# Mutating an antibody against ribonuclease HI

Ribonuclease HI is an enzyme that cuts the RNA strand of RNA–DNA hybrids. The site addressed here spans several β-strands, their adjoining loops and a helix near the C-terminus. The binder is an antibody Fv, numbered sequentially along each chain.

Target sequence: MTYLIANTDAACRGNPGESAIGILIRTSTGQVVKTVSRAIGRMTNNQAEYHAIISALEEASKLGAEELTLIADSELAVKQLTGRYRVKNPGLEPLYAKVKILESKFKKVTYRHVPRERNSDADGLANKAFKS

Starting antibody: VH: EVQLVESGGGLVQPGGSLRLSCAASGFTLSSYYMSWVRQAPGKGLEWVSLIGLGGSTYYADSVKGRFIISRDNSKNTLYLQMNSLRAEDTAVYYCARNGVFDPLIVWGQGTTVTVSS VL: DIQLTQSPSFLSASVGDRVTITCRASQGDDFFAAWYQQKPGKAPKLLIYGADRLHSGVPSRFSGSGSGTEFKLTISSLQPEDFATYYCQQDYSYSSRTFGQGTRLEIK

Predicted starting complex, target first:
């Protein structure tokens, strides 16, 4: 797989609270190649969003992607990962560092923000993990 | 071979109803976002409606409350139920398969709807 | 709502010319920009998605670029089959999906 696109979202029952992630990975033609729906334990909303991004990078790397576009409805995470916001929170710094290490496995990683309505499938995958 | 074939167009009076069908072959319709796009005679393209993977539906303001997009996965067919039709709904209607980021990658050949007295 | 304005609306050019069509959106991200070609009586065909990514099977003389809310389609050396109407699309939100008004490209 040369180019993949991942939608990521997290769901939390409280902030902090029990959290889950949802990931949808597709080719440019819209073919679904991977989904992830997984509970990840208790953490803050922002920590859960970073874990979704980390898992998407790991899964895309396993699929052999050279280039990845990562789509999230977390404006904060996208702005931090694109260098528009500084990461000062001690709870997020290790996760941010891990994302930057994982980026090195790709020729290019691009982060994009979308409105929540365009991320509803990833949200559905995250919430599905609470029901199992 | 991936194909989309629209049908169900025709002449209808203002206030009437019509249901368009879009038969998909070569792929599983429910695995993709699908759209309806229309083009009035001599005019540009106008997006009409979209249905997502989980069944969420979206509409242009000009048709909201009057048109209903749906699909029947057992028939691999997309539908557009058009109610309370108006003269300005006169157009060629295309169904299209969305790619990621919603570019319209696969298009049907269109079916013509004429709303006239 | 996102408003899309293409310029020019009409362009007359010769085979071999380099042409550029510009699309300006009121808001949104150039990453969601796409370009389509349509010939009379035919369905549109996708050319460019993600502002600058060439759809499979599209000739390499087509290219796209974008910067925030402005994005461009360039044809580096016009061929006879390129005379058509071109539409941009920017659909940052499903509820705000629009096409540009179109650019008709005709032979000089």
């Amino acid at each position: 797989m040369t180019y993949l696109i991942a939608n990521t979202d997290a769901a939390c029952r409280g902030n902090p609270g029990e959290s889950a992630i949802g990931i949808l990975i597709r080719t440019s033609t819209g073919q679904v190649v991977k989904t992830v729906s997984r509970a990840i334990g208790r953490m803050t909303n922002n920590q859960a969003e970073y874990h979704a991004i980390i898992s998407a990078l790991e899964e895309a790397s396993k699929l052999g992607a050279e280039e990845l576009t990562l789509i999230a409805d977390s404006e904060l995470a996208v702005k931090q990962l694109t260098g528009r916001y500084r990461v000062k929170n001690p709870g997020l710094e290790p996760l941010y560092a891990k994302v930057k290490i994982l980026e090195s496995k790709f020729k290019k990683v691009t982060y994009r923000h979308v409105p929540r309505e365009r991320n509803s499938d990833a949200d559905g995958l995250a919430n599905k993990a609470f029901k199992s | 071979e991936v194909q989309l074939v629209e049908s169900g167009g025709g002449l209808v009076q203002p206030g009437g109803s019509l249901r368009l069908s879009c038969a998909a072959s070569g792929f599983t319709l429910s695995s993709y976002y699908m759209s309806w796009v229309r083009q009035a005679p001599g005019k540009g393209l106008e997006w009409v409606s979209l249905i997502g993977l989980g069944g969420s539906t979206y509409y242009a303001d000009s048709v909201k409350g009057r048109f209903i997009i749906s699909r029947d996965n057992s028939k691999n067919t997309l539908y557009l139920q058009m109610n309370s039709l108006r003269a300005e709904d006169t157009a060629v209607y295309y169904c299209a398969r969305n790619g990621v980021f919603d570019p319209l990658i696969v298009w049907g050949q269109g079916t013509t709807v004429t709303v006239s007295s | 709502d996102i408003q899309l304005t293409q310029s020019p609306s009409f362009l007359s050019a010769s085979v071999g010319d380099r042409v550029t069509i510009t699309c300006r959106a009121s808001q949104g991200d150039d990453f969601f920009a796409a370009w389509y070609q349509q010939k009379p009586g035919k369905a549109p065909k996708l050319l460019i998605y993600g502002a600058d990514r060439l759809h499979s099977g599209v000739p390499s003389r087509f290219s796209g670029s974008g910067s925030g809310t402005e994005f461009k389609l360039t044809i580096s050396s016009l061929q006879p089959e390129d005379f058509a109407t071109y539409y941009c699309q920017q659909d940052y939100s499903y509820s705000s999906r629009t096409f540009g008004q179109g650019t008709r490209l005709e032979i000089k």

Nothing here has been made or measured: all structures and binding effects are computed predictions. Each mutant is compared with the parent, the best design so far.

## Heavy-chain Gly54Leu and Ile105Asn

Gly54, in CDR-H2, only grazes the target's Asp121, while Ile105, in CDR-H3, rests against target Thr29. In the model, the pair appears beneficial to binding and becomes the parent.

Leu54 packs against Asp121 and Gly124 and hydrogen-bonds to Asp121 through its backbone. Asn105 hydrogen-bonds to Thr29's backbone. Added helix coverage and the new loop contact could each help.

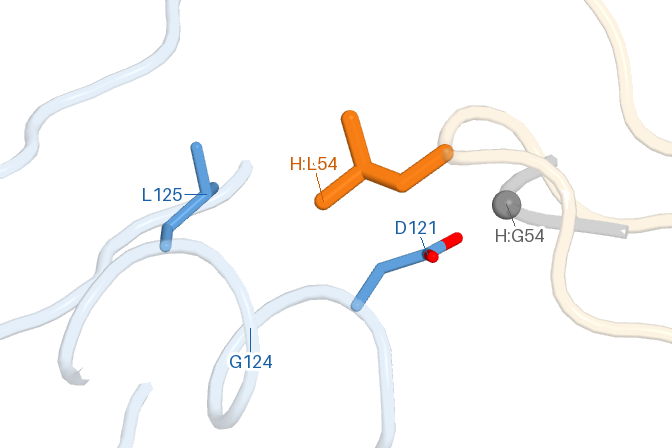
Heavy-chain Gly54Leu beside Asp121, Gly124 and Leu125, with the old side chain gray, the new one orange and target residues blue. Only one of the repeated predictions is pictured each time, with dashes for its possible hydrogen bonds; the description keeps to bonds found in a majority of the models.

## Light-chain Asp91Ser

In the parent, Asp91 of CDR-L3 forms a salt bridge with target Arg112 and a backbone hydrogen bond to Arg118. Asp91Ser probably improves predicted binding, and it is carried forward.

Serine keeps the backbone bond but gives up the salt bridge, so contacts alone do not explain the gain. A small neutral group may be easier to bury here.

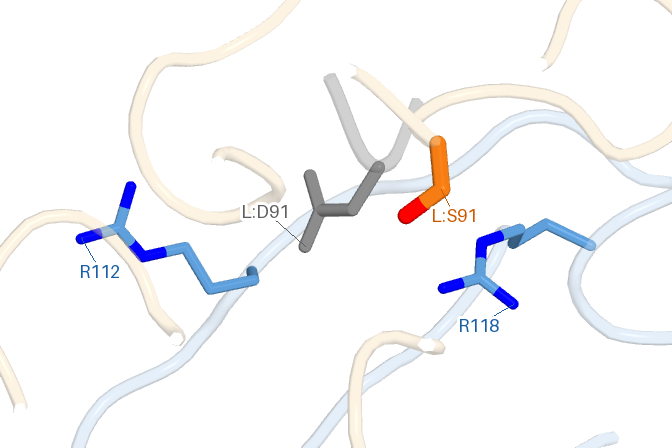
Light-chain Asp91Ser with target Arg112 and Arg118.

## Heavy-chain Asp102Leu

Asp102, in CDR-H3, forms a salt bridge with target Arg118. Engineered into the parent, Asp102Leu greatly loosens predicted binding.

Leucine touches Arg118 but cannot balance its charge, the likely problem. Light-chain Ser93 and Tyr94 also lose their hydrogen bonds to target Glu117 and Arg118, respectively.

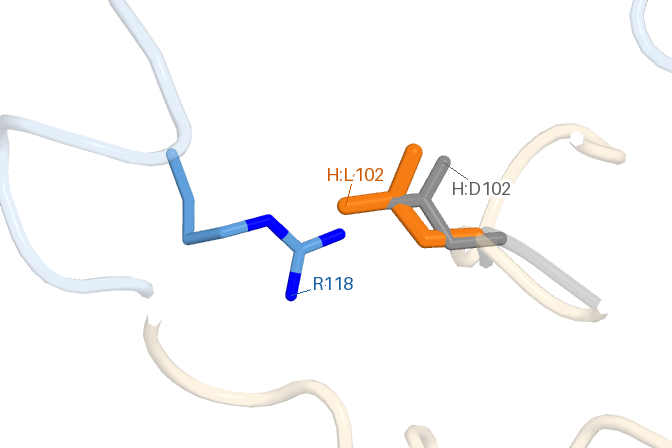
Heavy-chain Asp102Leu with target Arg118.

## Heavy-chain Tyr33Gln and light-chain Arg53Thr

Tyr33 packs against and hydrogen-bonds to target Asp121. Arg53 lies against target Tyr3 and forms a salt bridge with Glu67. The combination appears detrimental to modelled binding.

Gln33 keeps the hydrogen bond without the packing, and Thr53 makes no lasting contact. Either loss could be responsible.

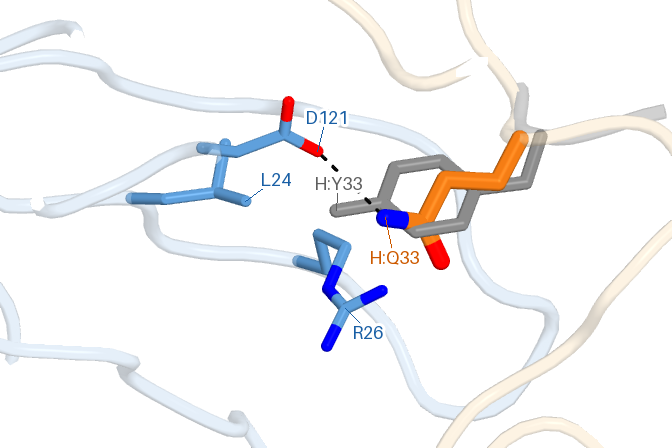
Heavy-chain Tyr33Gln with target Leu24, Arg26 and Asp121.

## Light-chain Ser91Ile

Ser91 hydrogen-bonds to target Arg118 through its backbone. The prediction is that Ser91Ile probably impairs binding.

Isoleucine keeps that bond and packs against Arg118, but the neighboring Ser93 and Tyr94 lose their bonds to the target. Hydrophobic bulk may disturb this polar cluster.

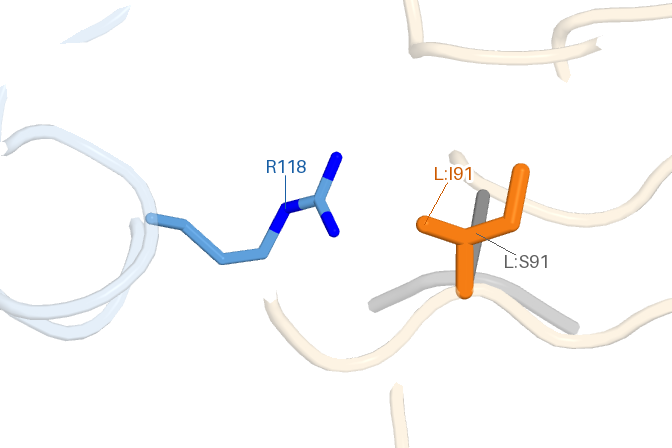
Light-chain Ser91Ile with target Arg118.

## Heavy-chain Leu54His and Ser56Trp

Leu54 covers target Asp121, Gly124 and Leu125, while Ser56 brushes Ser120 and Asp121. Introduced together, these mutations loosen predicted binding.

His54 has no stable contact, and Trp56 merely skims Asp121. The light chain gains contacts on the strands but loses bonds to Glu117 and Arg118. Losing the leucine's packing is a plausible cause, though tryptophan may contribute.

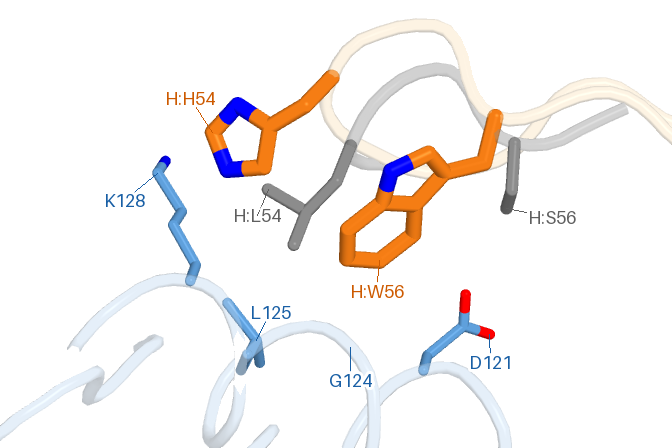
Heavy-chain Leu54His and Ser56Trp near target Asp121, Gly124, Leu125 and Lys128, with the old binder laid onto the new pose.

## Heavy-chain Leu54Asn

This mutant changes only Leu54, which lies across the same helical patch. Leu54Asn appears detrimental to computed binding.

Asparagine hydrogen-bonds to Asp121 but abandons the packing, and heavy-chain Ser31 and Leu53 lose backbone bonds to the target. Since Gly124 has no side chain, it probably leaves a shallow hollow that suits leucine better than a polar group.

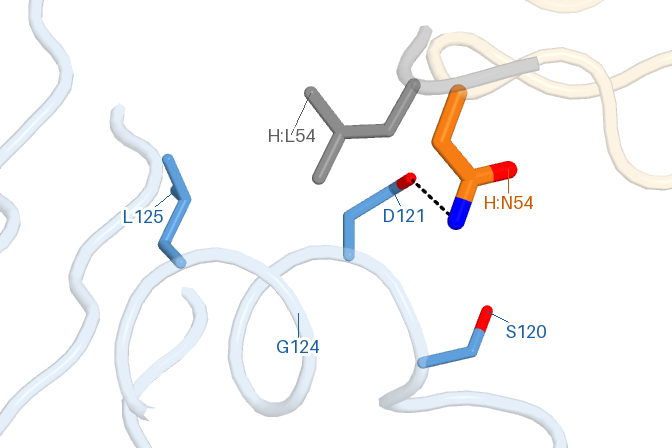
Heavy-chain Leu54Asn with target Ser120, Asp121, Gly124 and Leu125.

## Heavy-chain Gly52Leu

Gly52, in CDR-H2, has only marginal contact with target Asp121. By the model's account, Gly52Leu probably improves binding, so this mutant becomes the parent.

Leu52 packs against Asp121, and heavy-chain Tyr33 gains contact with target Arg26. The leucine likely fills empty space: even a charged target residue offers carbon atoms to pack against.

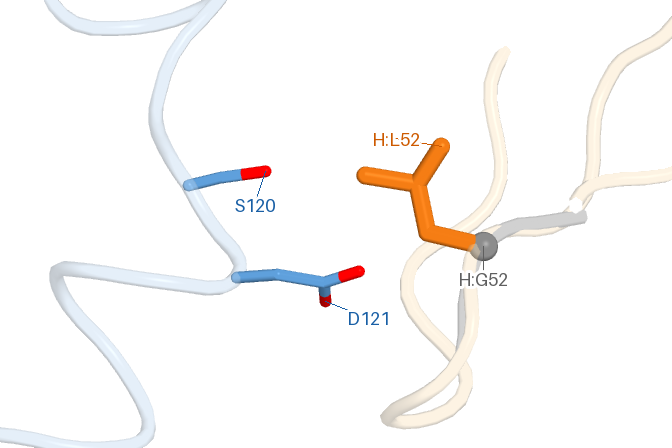
Heavy-chain Gly52Leu with target Ser120 and Asp121.

## Heavy-chain Asp102Ile and Asn105His

Asp102 pairs with target Arg118, and Asn105 bonds to the backbone of Thr29. Built into the parent, the two mutations drastically loosen predicted binding.

The mutant has no reliable modelled placement, so its contacts cannot be read. Losing the salt bridge would fit the Asp102Leu result, but histidine's share is unknown.

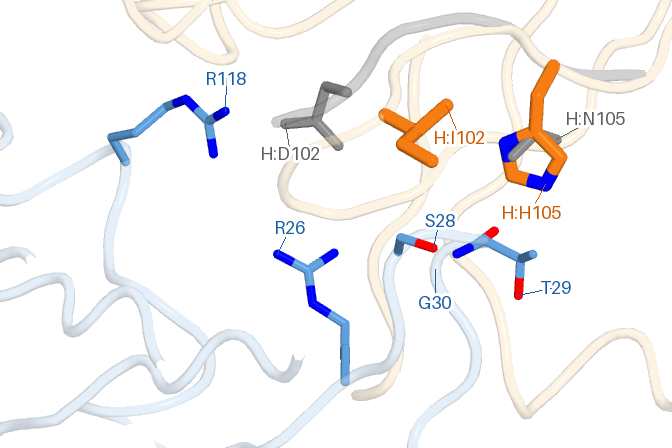
Heavy-chain Asp102Ile and Asn105His laid onto the parent's pose, with target Arg26, Ser28, Thr29, Gly30 and Arg118.

## Heavy-chain Ser31Phe

Ser31, in CDR-H1, makes a backbone-to-backbone hydrogen bond with target Val32. Ser31Phe appears inconsequential for predicted binding, and serine stays.

Phenylalanine retains the bond and adds packing against Gln31. A contact made by the backbone probably leaves some freedom in the side chain.

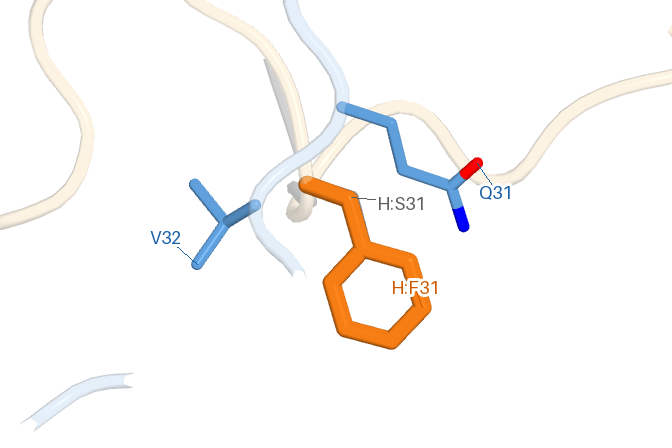
Heavy-chain Ser31Phe with target Gln31 and Val32.

## Light-chain Asp29Val

Asp29, in CDR-L1, forms a salt bridge with target Arg112. Asp29Val probably makes no difference to modelled binding, and the parent stands.

Valine makes no steady contact, and some packing on target Thr69 and Ile71 disappears too. This salt bridge may be worth little, as is common when water competes for the charges.

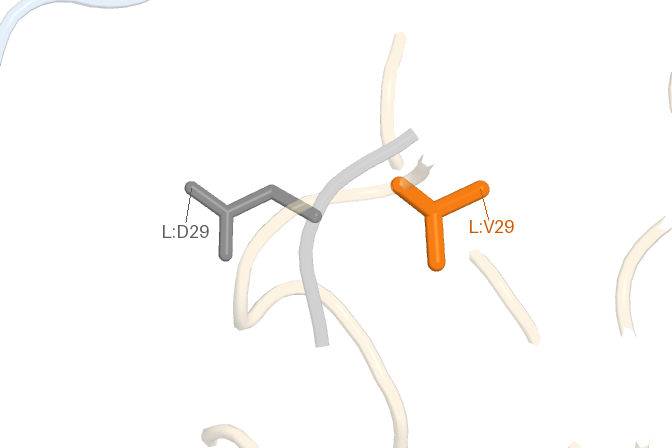
Light-chain Asp29Val, with the old binder laid onto the new pose and no target residue close enough to draw.

## Heavy-chain Tyr33Asn

Tyr33 now packs against both target Arg26 and Asp121, hydrogen-bonding to the latter. Engineered into the parent, Tyr33Asn sharply loosens predicted binding.

Asparagine hardly reaches either residue, and heavy-chain Leu53 loses its backbone bond to Asp121. Together with the glutamine mutant, this suggests that tyrosine's broad ring matters alongside its hydroxyl.

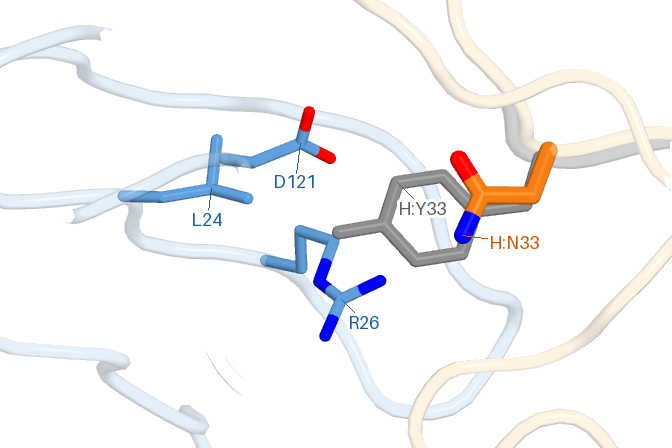
Heavy-chain Tyr33Asn with target Leu24, Arg26 and Asp121.

## Light-chain Ser93Phe

Ser93 hydrogen-bonds to target Glu117. In the calculation, Ser93Phe appears inconsequential for binding and is not kept.

The ring packs against Pro115 and Glu117, perhaps making up for the lost bond.

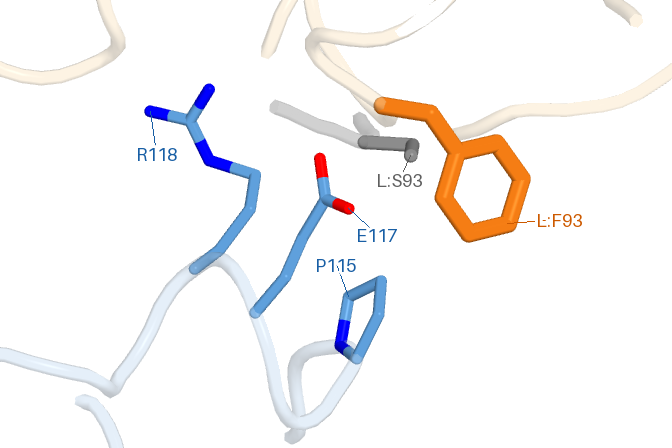
Light-chain Ser93Phe with target Pro115, Glu117 and Arg118.

## Heavy-chain Val100Ala and Pro103Asp

In CDR-H3, Val100 packs against target Ile5 and Ser28 and shares a backbone hydrogen bond with Ser28. Pro103 has no persistent target contact. The pair probably improves predicted binding, and both mutations are carried forward.

Ala100 keeps valine's contacts and adds Arg26, while Asp103 still makes none. Heavy-chain Phe101 trades target Thr69 and Ile71 for Tyr3 and Ser28, and heavy-chain Tyr33 reaches Leu24. A smaller side chain, the loss of a rigid proline, or both may let the loop settle differently.

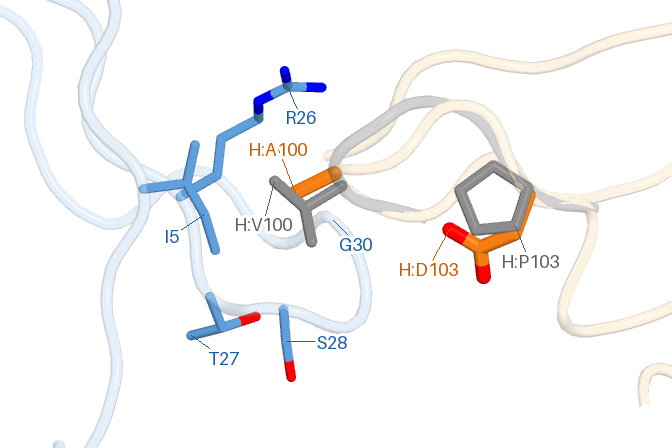
Heavy-chain Val100Ala and Pro103Asp with target Ile5, Arg26, Thr27, Ser28 and Gly30.

## Heavy-chain Tyr58His

Tyr58 hydrogen-bonds to target Ser120. Placed in the parent, Tyr58His roughly preserves predicted binding and is not adopted.

The shorter histidine only brushes Ser120, and contacts elsewhere are both gained and lost. The tyrosine's bond seems dispensable.

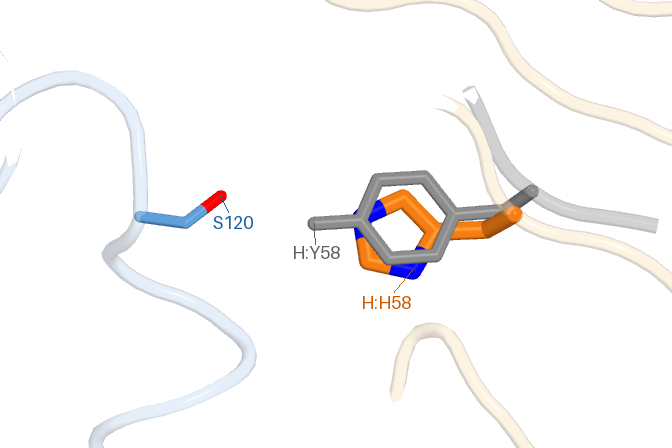
Heavy-chain Tyr58His with target Ser120.

## Light-chain Tyr49Trp and Ser91Thr

Framework residue Tyr49 grazes target Ser28, and Ser91 now bonds to Arg118 through both backbone and side chain. The pair appears inconsequential for computed binding, leaving the parent in place.

Trp49 packs against Tyr3 and Ser28, though light-chain Asp30 loses a salt bridge with Arg112 and light-chain Arg53 a hydrogen bond to Tyr3. Thr91 keeps serine's bonds, consistent with a small hydroxyl-bearing residue suiting this position.

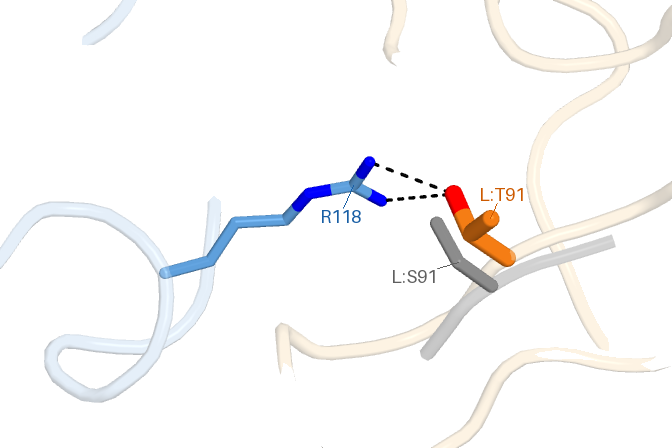
Light-chain Ser91Thr with target Arg118.

## Light-chain Phe32Trp

Phe32, in CDR-L1, packs against target Val114 and Arg118. Phe32Trp probably makes no difference to predicted binding, so phenylalanine stays.

The larger ring also reaches Ile71 and Arg112, but light-chain Asp30 loses its salt bridge and Ser91 its side-chain bond to Arg118. The gains and losses may cancel.

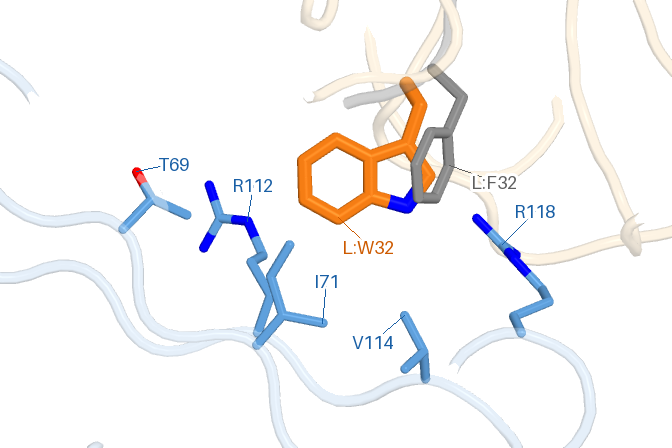
Light-chain Phe32Trp with target Thr69, Ile71, Arg112, Val114 and Arg118.

## The resulting design

The best design carries heavy-chain Gly52Leu, Gly54Leu, Val100Ala, Pro103Asp and Ile105Asn, plus light-chain Asp91Ser. It is predicted to bind far better than the starting antibody, with a confidently modelled interface.

Its sequence: VH: EVQLVESGGGLVQPGGSLRLSCAASGFTLSSYYMSWVRQAPGKGLEWVSLILLLGSTYYADSVKGRFIISRDNSKNTLYLQMNSLRAEDTAVYYCARNGAFDDLNVWGQGTTVTVSS VL: DIQLTQSPSFLSASVGDRVTITCRASQGDDFFAAWYQQKPGKAPKLLIYGADRLHSGVPSRFSGSGSGTEFKLTISSLQPEDFATYYCQQSYSYSSRTFGQGTRLEIK

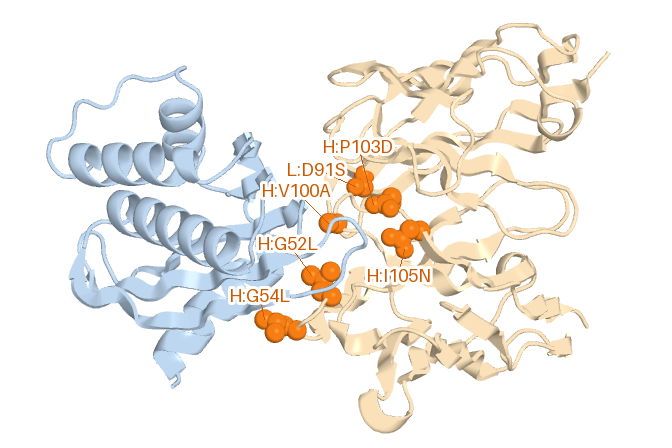
The whole complex, with the target pale blue, the binder pale orange and side chains that differ from the start as orange spheres.

## What ribonuclease HI wants from a binder

Around target Arg118, the predictions favor an acidic partner at heavy-chain 102 and a small, neutral, polar residue at light-chain 91. Around target Asp121, they favor close packing: leucines at heavy-chain 52 and 54, and a tyrosine at heavy-chain 33 that spans from helix to strand.

Against the target's Ile5 and its Arg26–Thr29 stretch, the favored CDR-H3 has alanine at 100, aspartate at 103 and asparagine at 105, although none was tested alone. Heavy-chain 31 and 58 and light-chain 29, 32 and 93 each tolerate the substitution tried, without clear gain.

The predictions argue against hydrophobic replacements at heavy-chain 102 or light-chain 91, and against trading the packing at heavy-chain 33 or 54 for a small polar side chain.